# Tuning a minibinder against a tRNA methyltransferase

The binder covers a mostly helical surface of the tRNA methyltransferase from Parageobacillus caldoxylosilyticus, where aromatic and aliphatic side chains lie alongside charged residues and the exposed backbone of the chain's N-terminus. It is 63 residues long and meets this surface with two helices and their connecting loop.

Target sequence, possibly a single domain of the enzyme: MNFYQQLVQQKLKTITPEELVSYSHDYNIPLTVEQAKKILHIARTNKINVFDPQERKKWVKELAKITSPQVAKKANELFLKFVNKK

Starting binder: MSKEEKIKIIEEMIEEAKDQMEFVVDFDEENGGKGAKLMKWLYEDLAAIQSKLESLLEEVKNQ

Folding the sequences together gives this model.
């Protein structure tokens, strides 16, 4: 059983925009609170599974629209390291 | 399911929680902003899962 994937999915349901901004800044990914609100609204409405590669690919495109291609690329690279750690 | 089979399954789940806690620590050190709040939060929730499983294990052993 993969506990941390379930925990991340549960956290996406409860995280506040302010918390998301705080977490992203820890990893040098710049977000505004307004951007975080849009990100969380879309993620919750679409019930995105970020651990599914096809859903994640669509999600990265949405991130780029809300923020920028550069911010979305950086976020996706960091997430891939988390998912693909050997 | 026998008592012994239940105990073995719970012990395996505890080991998985511990392994995942090690993964979170390693990820924080290699990729996070050292002490990253998200990794700390994940670690604390994994530790809570471990604690609940250890309590369940004691309950099953005392059946």

All structures and outcomes here are computed, and none has been checked by experiment. Each mutant is built on and compared with the reference, meaning the best design so far. Replacements are always in the binder.

## 1. Ala17Val

Ala17, in helix 1, rests against the target's Phe3. With valine, predicted affinity is essentially unchanged, so the starting design remains the reference. Valine touches the same ring, and binder Leu46 gains contact with target Tyr4. There seems to be room for extra bulk, but no reward for it.

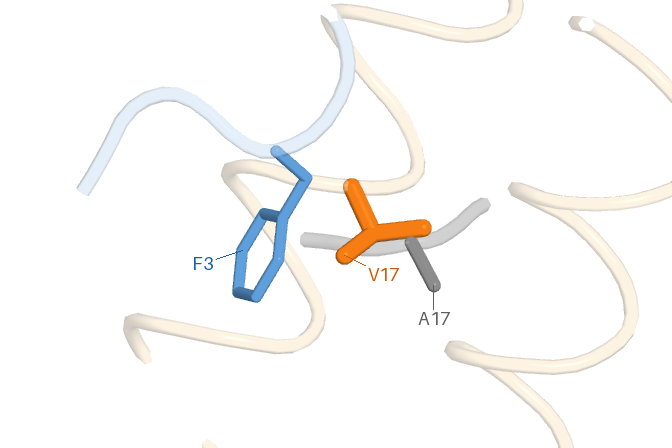
Ala17Val beside target Phe3, with the old side chain gray, the new one orange and target residues blue. Only one of the repeated predictions is pictured each time, with dashes for its possible hydrogen bonds; a bond that most other predictions lack is treated as absent in the text.

## 2. Glu16Asn

Glu16, in helix 1, hydrogen-bonds to the backbone of target Met1. Asparagine is disfavored by the calculation. The mutant cannot be placed reliably on the target, but a shorter side chain may fail to reach that backbone.

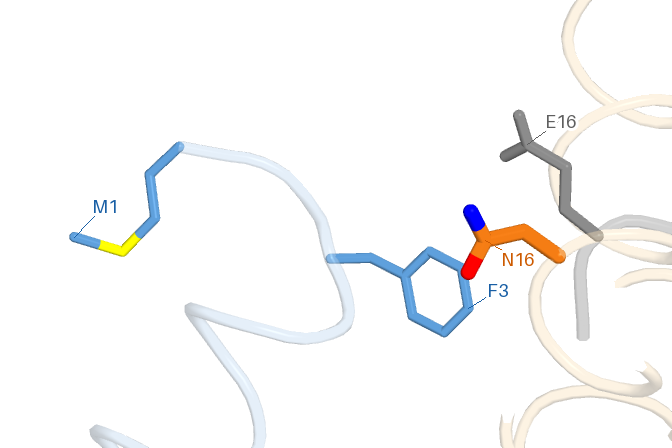
Glu16Asn with target Met1 and Phe3.

## 3. Lys37Ile and Leu53Met

In helix 2, Lys37 lies against target Tyr23 and holds target Asp26 through a salt bridge and a backbone hydrogen bond, while Leu53 only grazes target Phe3. The pair underperforms in silico. No dependable complex emerges. Losing the salt bridge is a plausible cause, though the replacements cannot be judged separately.

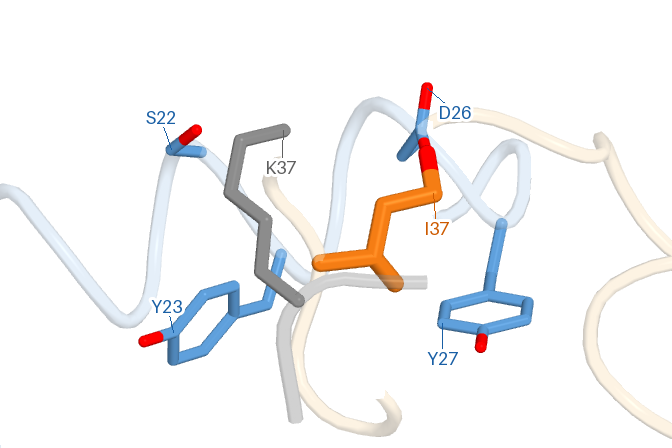
Lys37Ile with target Ser22, Tyr23, Asp26 and Tyr27.

## 4. Ala36Ser

Ala36 sits in the loop, touching target Asp26 and Tyr27. The calculation has no real preference, and alanine stays. Serine keeps both neighbors and hydrogen-bonds to that tyrosine. Elsewhere, binder Lys37 gains a hydrogen bond to target Ser22, while binder Phe23 loses target Tyr4. The new bonds may only repay the cost of shedding water.

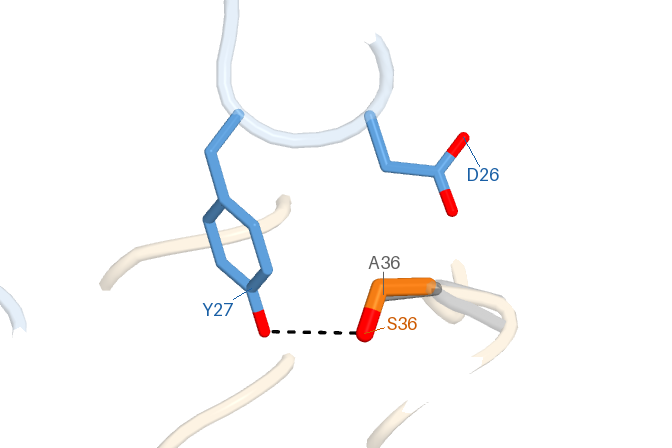
Ala36Ser next to target Asp26 and Tyr27.

## 5. Ala17Thr

Threonine now replaces Ala17, whose methyl group meets target Phe3. Predicted binding is weaker, and the bound geometry is uncertain. Since the similarly shaped valine is tolerated, the likely problem is a hydroxyl in nonpolar surroundings.

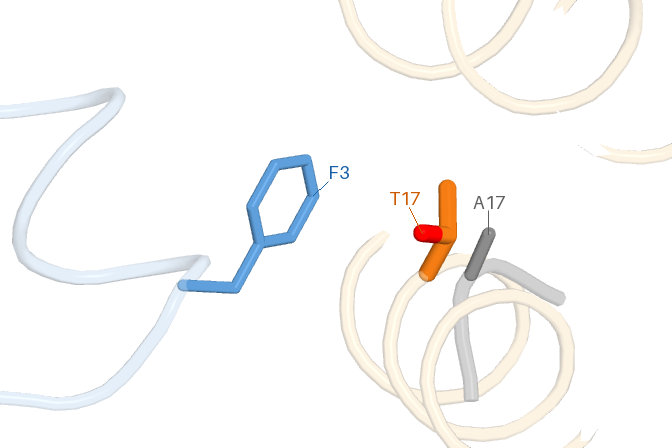
Ala17Thr beside target Phe3.

## 6. Phe23Glu

Phe23, in helix 1, contacts target Tyr4, Phe82 and Lys85. The glutamate mutant performs about equally in silico and is not kept. It trades those partners for target Lys86, while binder Lys37 gains a hydrogen bond to target Ser22. The aromatic ring appears dispensable.

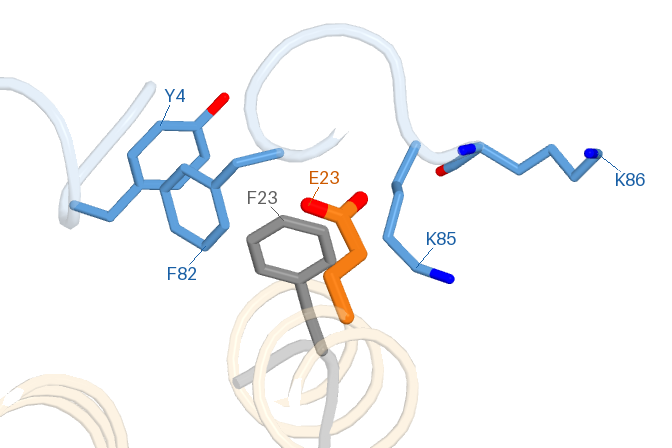
Phe23Glu with target Tyr4, Phe82, Lys85 and Lys86.

## 7. Phe23Leu

The same Phe23, lying against target Tyr4, Phe82 and Lys85, becomes leucine. Predicted affinity is higher, making this the new reference. Leucine retains Phe82 and Lys85 but gives up Tyr4. A smaller hydrophobic group may fit more comfortably than the ring while preserving packing that glutamate loses.

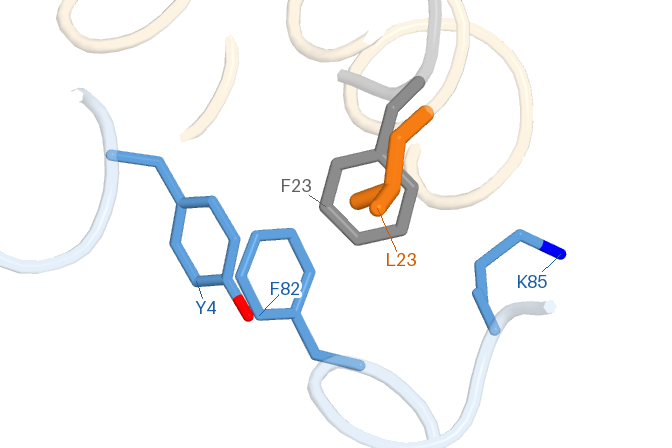
Phe23Leu with target Tyr4, Phe82 and Lys85.

## 8. Phe27Glu and Ile49Leu

Phe27, in helix 1, nestles among target Tyr27, Leu78, Lys81, Phe82 and Lys85. Ile49, in helix 2, meets target Phe3 and Leu7. This mutant is strongly disfavored by the calculation and yields no trustworthy structure. Putting a charge into the ring's largely hydrophobic site is the obvious suspect, but Ile49Leu may contribute.

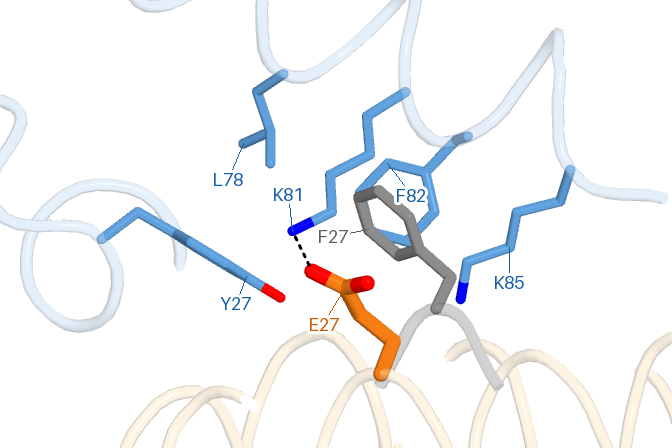
Phe27Glu among target Tyr27, Leu78, Lys81, Phe82 and Lys85.

## 9. Ile49Val

Ile49, touching target Phe3 and Leu7, is shortened by one carbon. The mutant outperforms the reference in silico, so valine is carried forward alongside Leu23. It keeps only the Phe3 contact. The contacts do not explain the gain, although less bulk might let neighboring side chains settle better.

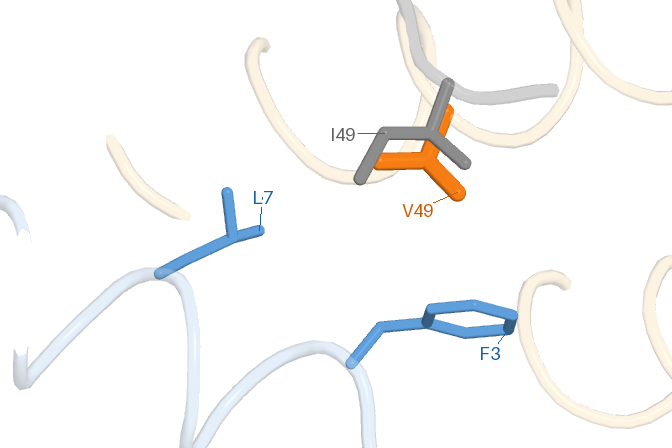
Ile49Val with target Phe3 and Leu7.

## 10. Gln20Lys

Gln20, in helix 1, hydrogen-bonds to the backbone of target Met1, Phe3 and Tyr4, and also touches target Asn2. With lysine, predicted binding is much weaker. Those bonds vanish, leaving only contact with Tyr4. Binder Ala17 loses Phe3 and binder Trp41 shifts, while binder Asp45 gains a salt bridge to target Lys11. An amide both donates and accepts hydrogen bonds, so lysine, purely a donor, probably cannot satisfy this backbone.

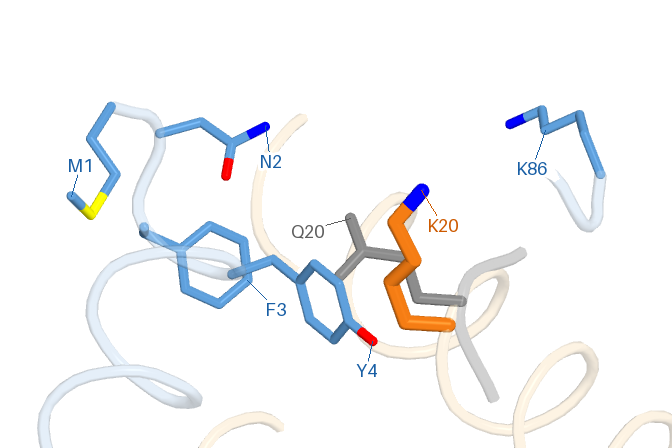
Gln20Lys with target Met1, Asn2, Phe3 and Tyr4.

## 11. Leu42Phe

Leu42, in helix 2, spans target Tyr4, Leu7 and Phe82 in the current reference. Phenylalanine gives far lower predicted affinity. The ring lies against target Leu7, Val8 and Lys11, binder Trp41 moves toward target Ile15 and Tyr23, and binder Leu23 loses Phe82. The larger side chain seems to push the interface out of register.

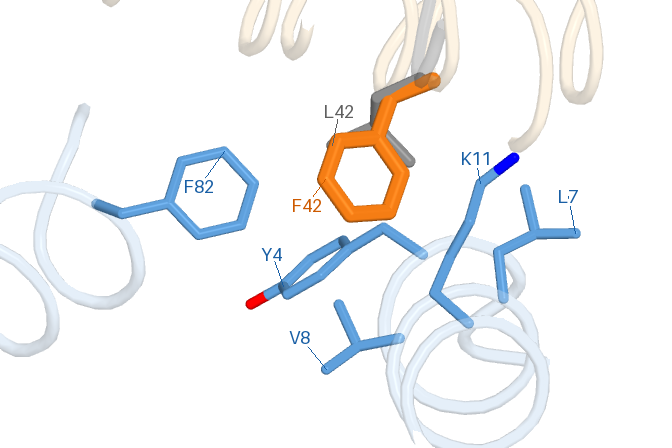
Leu42Phe with target Tyr4, Leu7, Val8, Lys11 and Phe82.

## 12. Ala36Arg and Leu53Ile

Here the loop's Ala36 has no consistent target partner, while Leu53 in helix 2 touches target Phe3. Together the replacements underperform badly in silico, with no reliable placement to inspect. Arginine might crowd the loop, or the beta-branched isoleucine might disturb packing, but neither is tested alone.

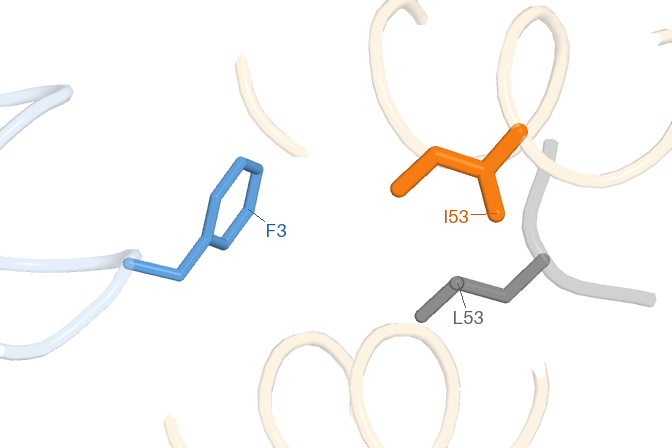
Leu53Ile beside target Phe3.

## 13. Lys37Phe

Lys37 leans on target Tyr23 and pairs with target Asp26. The calculation heavily disfavors phenylalanine, whose contacts remain unresolved. Both mutants with a hydrophobic residue here lose ground, suggesting that the positive charge matters.

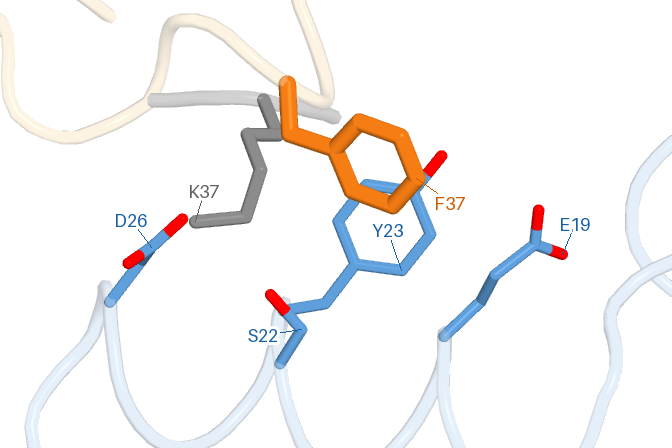
Lys37Phe with target Glu19, Ser22, Tyr23 and Asp26.

## 14. Asp45Glu and Gln50Arg

Both positions lie in helix 2, where Asp45 touches target Leu7 and Gln50 makes no lasting target contact. Predicted binding is much stronger, and both replacements join the reference. Glu45 still touches Leu7, Arg50 finds no regular partner, and binder Trp41 loses target Val8, so the contacts leave the gain unexplained. Better helix propensity or electrostatics could contribute, but neither replacement can be credited alone.

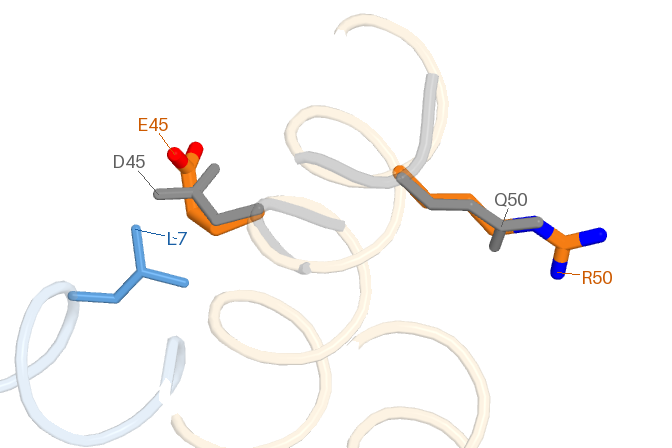
Asp45Glu and Gln50Arg with target Leu7.

## 15. Phe27Tyr

Binder Phe27, surrounded by target Tyr27, Leu78, Lys81, Phe82 and Lys85, acquires a hydroxyl. Predicted affinity is about the same, and phenylalanine stays. The new ring keeps most of that packing and hydrogen-bonds to the backbone of Leu78. That bond may simply offset the cost of burying a polar group.

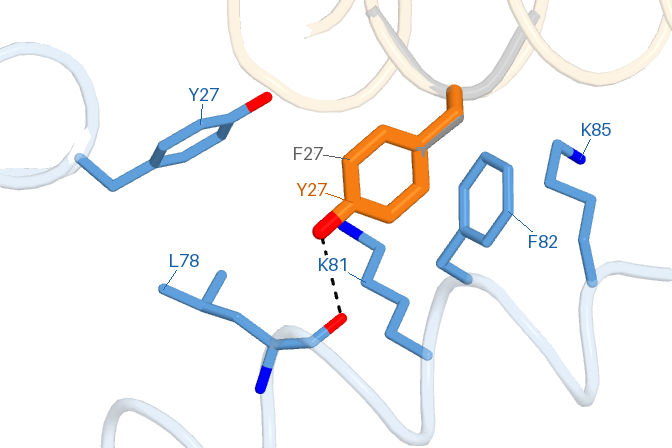
Phe27Tyr among target Tyr27, Leu78, Lys81, Phe82 and Lys85.

## 16. Leu38Glu

Leu38, early in helix 2, rests on target Tyr23. Glutamate makes predicted binding far weaker. It still reaches Tyr23 but sits close to the negative charge of target Asp26, and binder Lys37 loses its packing against target Ser22 and Tyr23. Charge repulsion and lost hydrophobic surface probably act together.

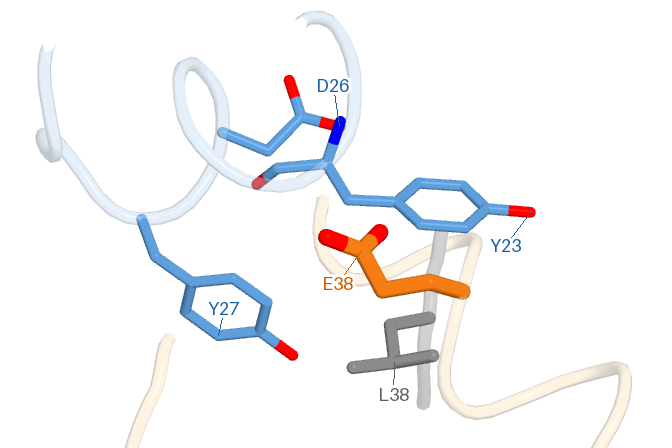
Leu38Glu with target Tyr23, Asp26 and Tyr27.

## What this target wants from a binder

The best design is mutant 14, carrying Phe23Leu, Asp45Glu, Ile49Val and Gln50Arg. It far outperforms the starting design in silico, and its interface is modelled with confidence.

Final binder: MSKEEKIKIIEEMIEEAKDQMELVVDFDEENGGKGAKLMKWLYEELAAVRSKLESLLEEVKNQ

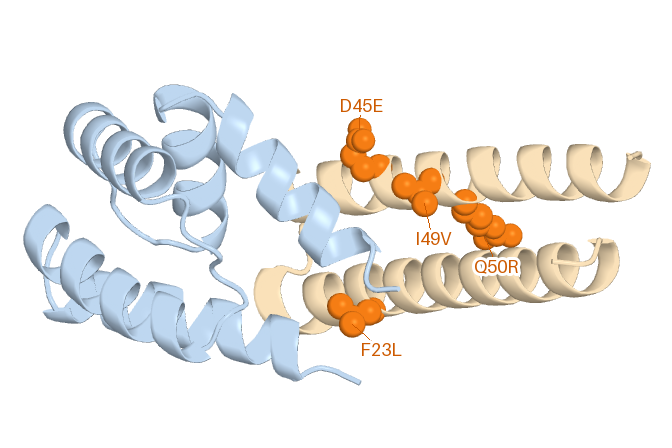
The final complex, with the target pale blue, the binder pale orange and side chains that differ from the start as orange spheres.

The predictions favor a hydrophobic center with carefully sized side chains. That means an aromatic ring at binder position 27 against target Leu78 and Phe82, leucines at 23, 38 and 42, and compact nonpolar residues facing target Phe3: alanine or valine at 17 and valine at 49.

Around that center, they favor specific polar anchors: binder Glu16 and Gln20 for the target's N-terminal backbone, and binder Lys37 for target Asp26. Binder Glu45 and Arg50 are favored as a pair.

The calculations argue against threonine at binder position 17, lysine at 20, a hydrophobic residue at 37, an acid at 38 and a bulky ring at 42. Extra hydrogen bonds from hydroxyls at 27 or 36 bring no clear predicted gain.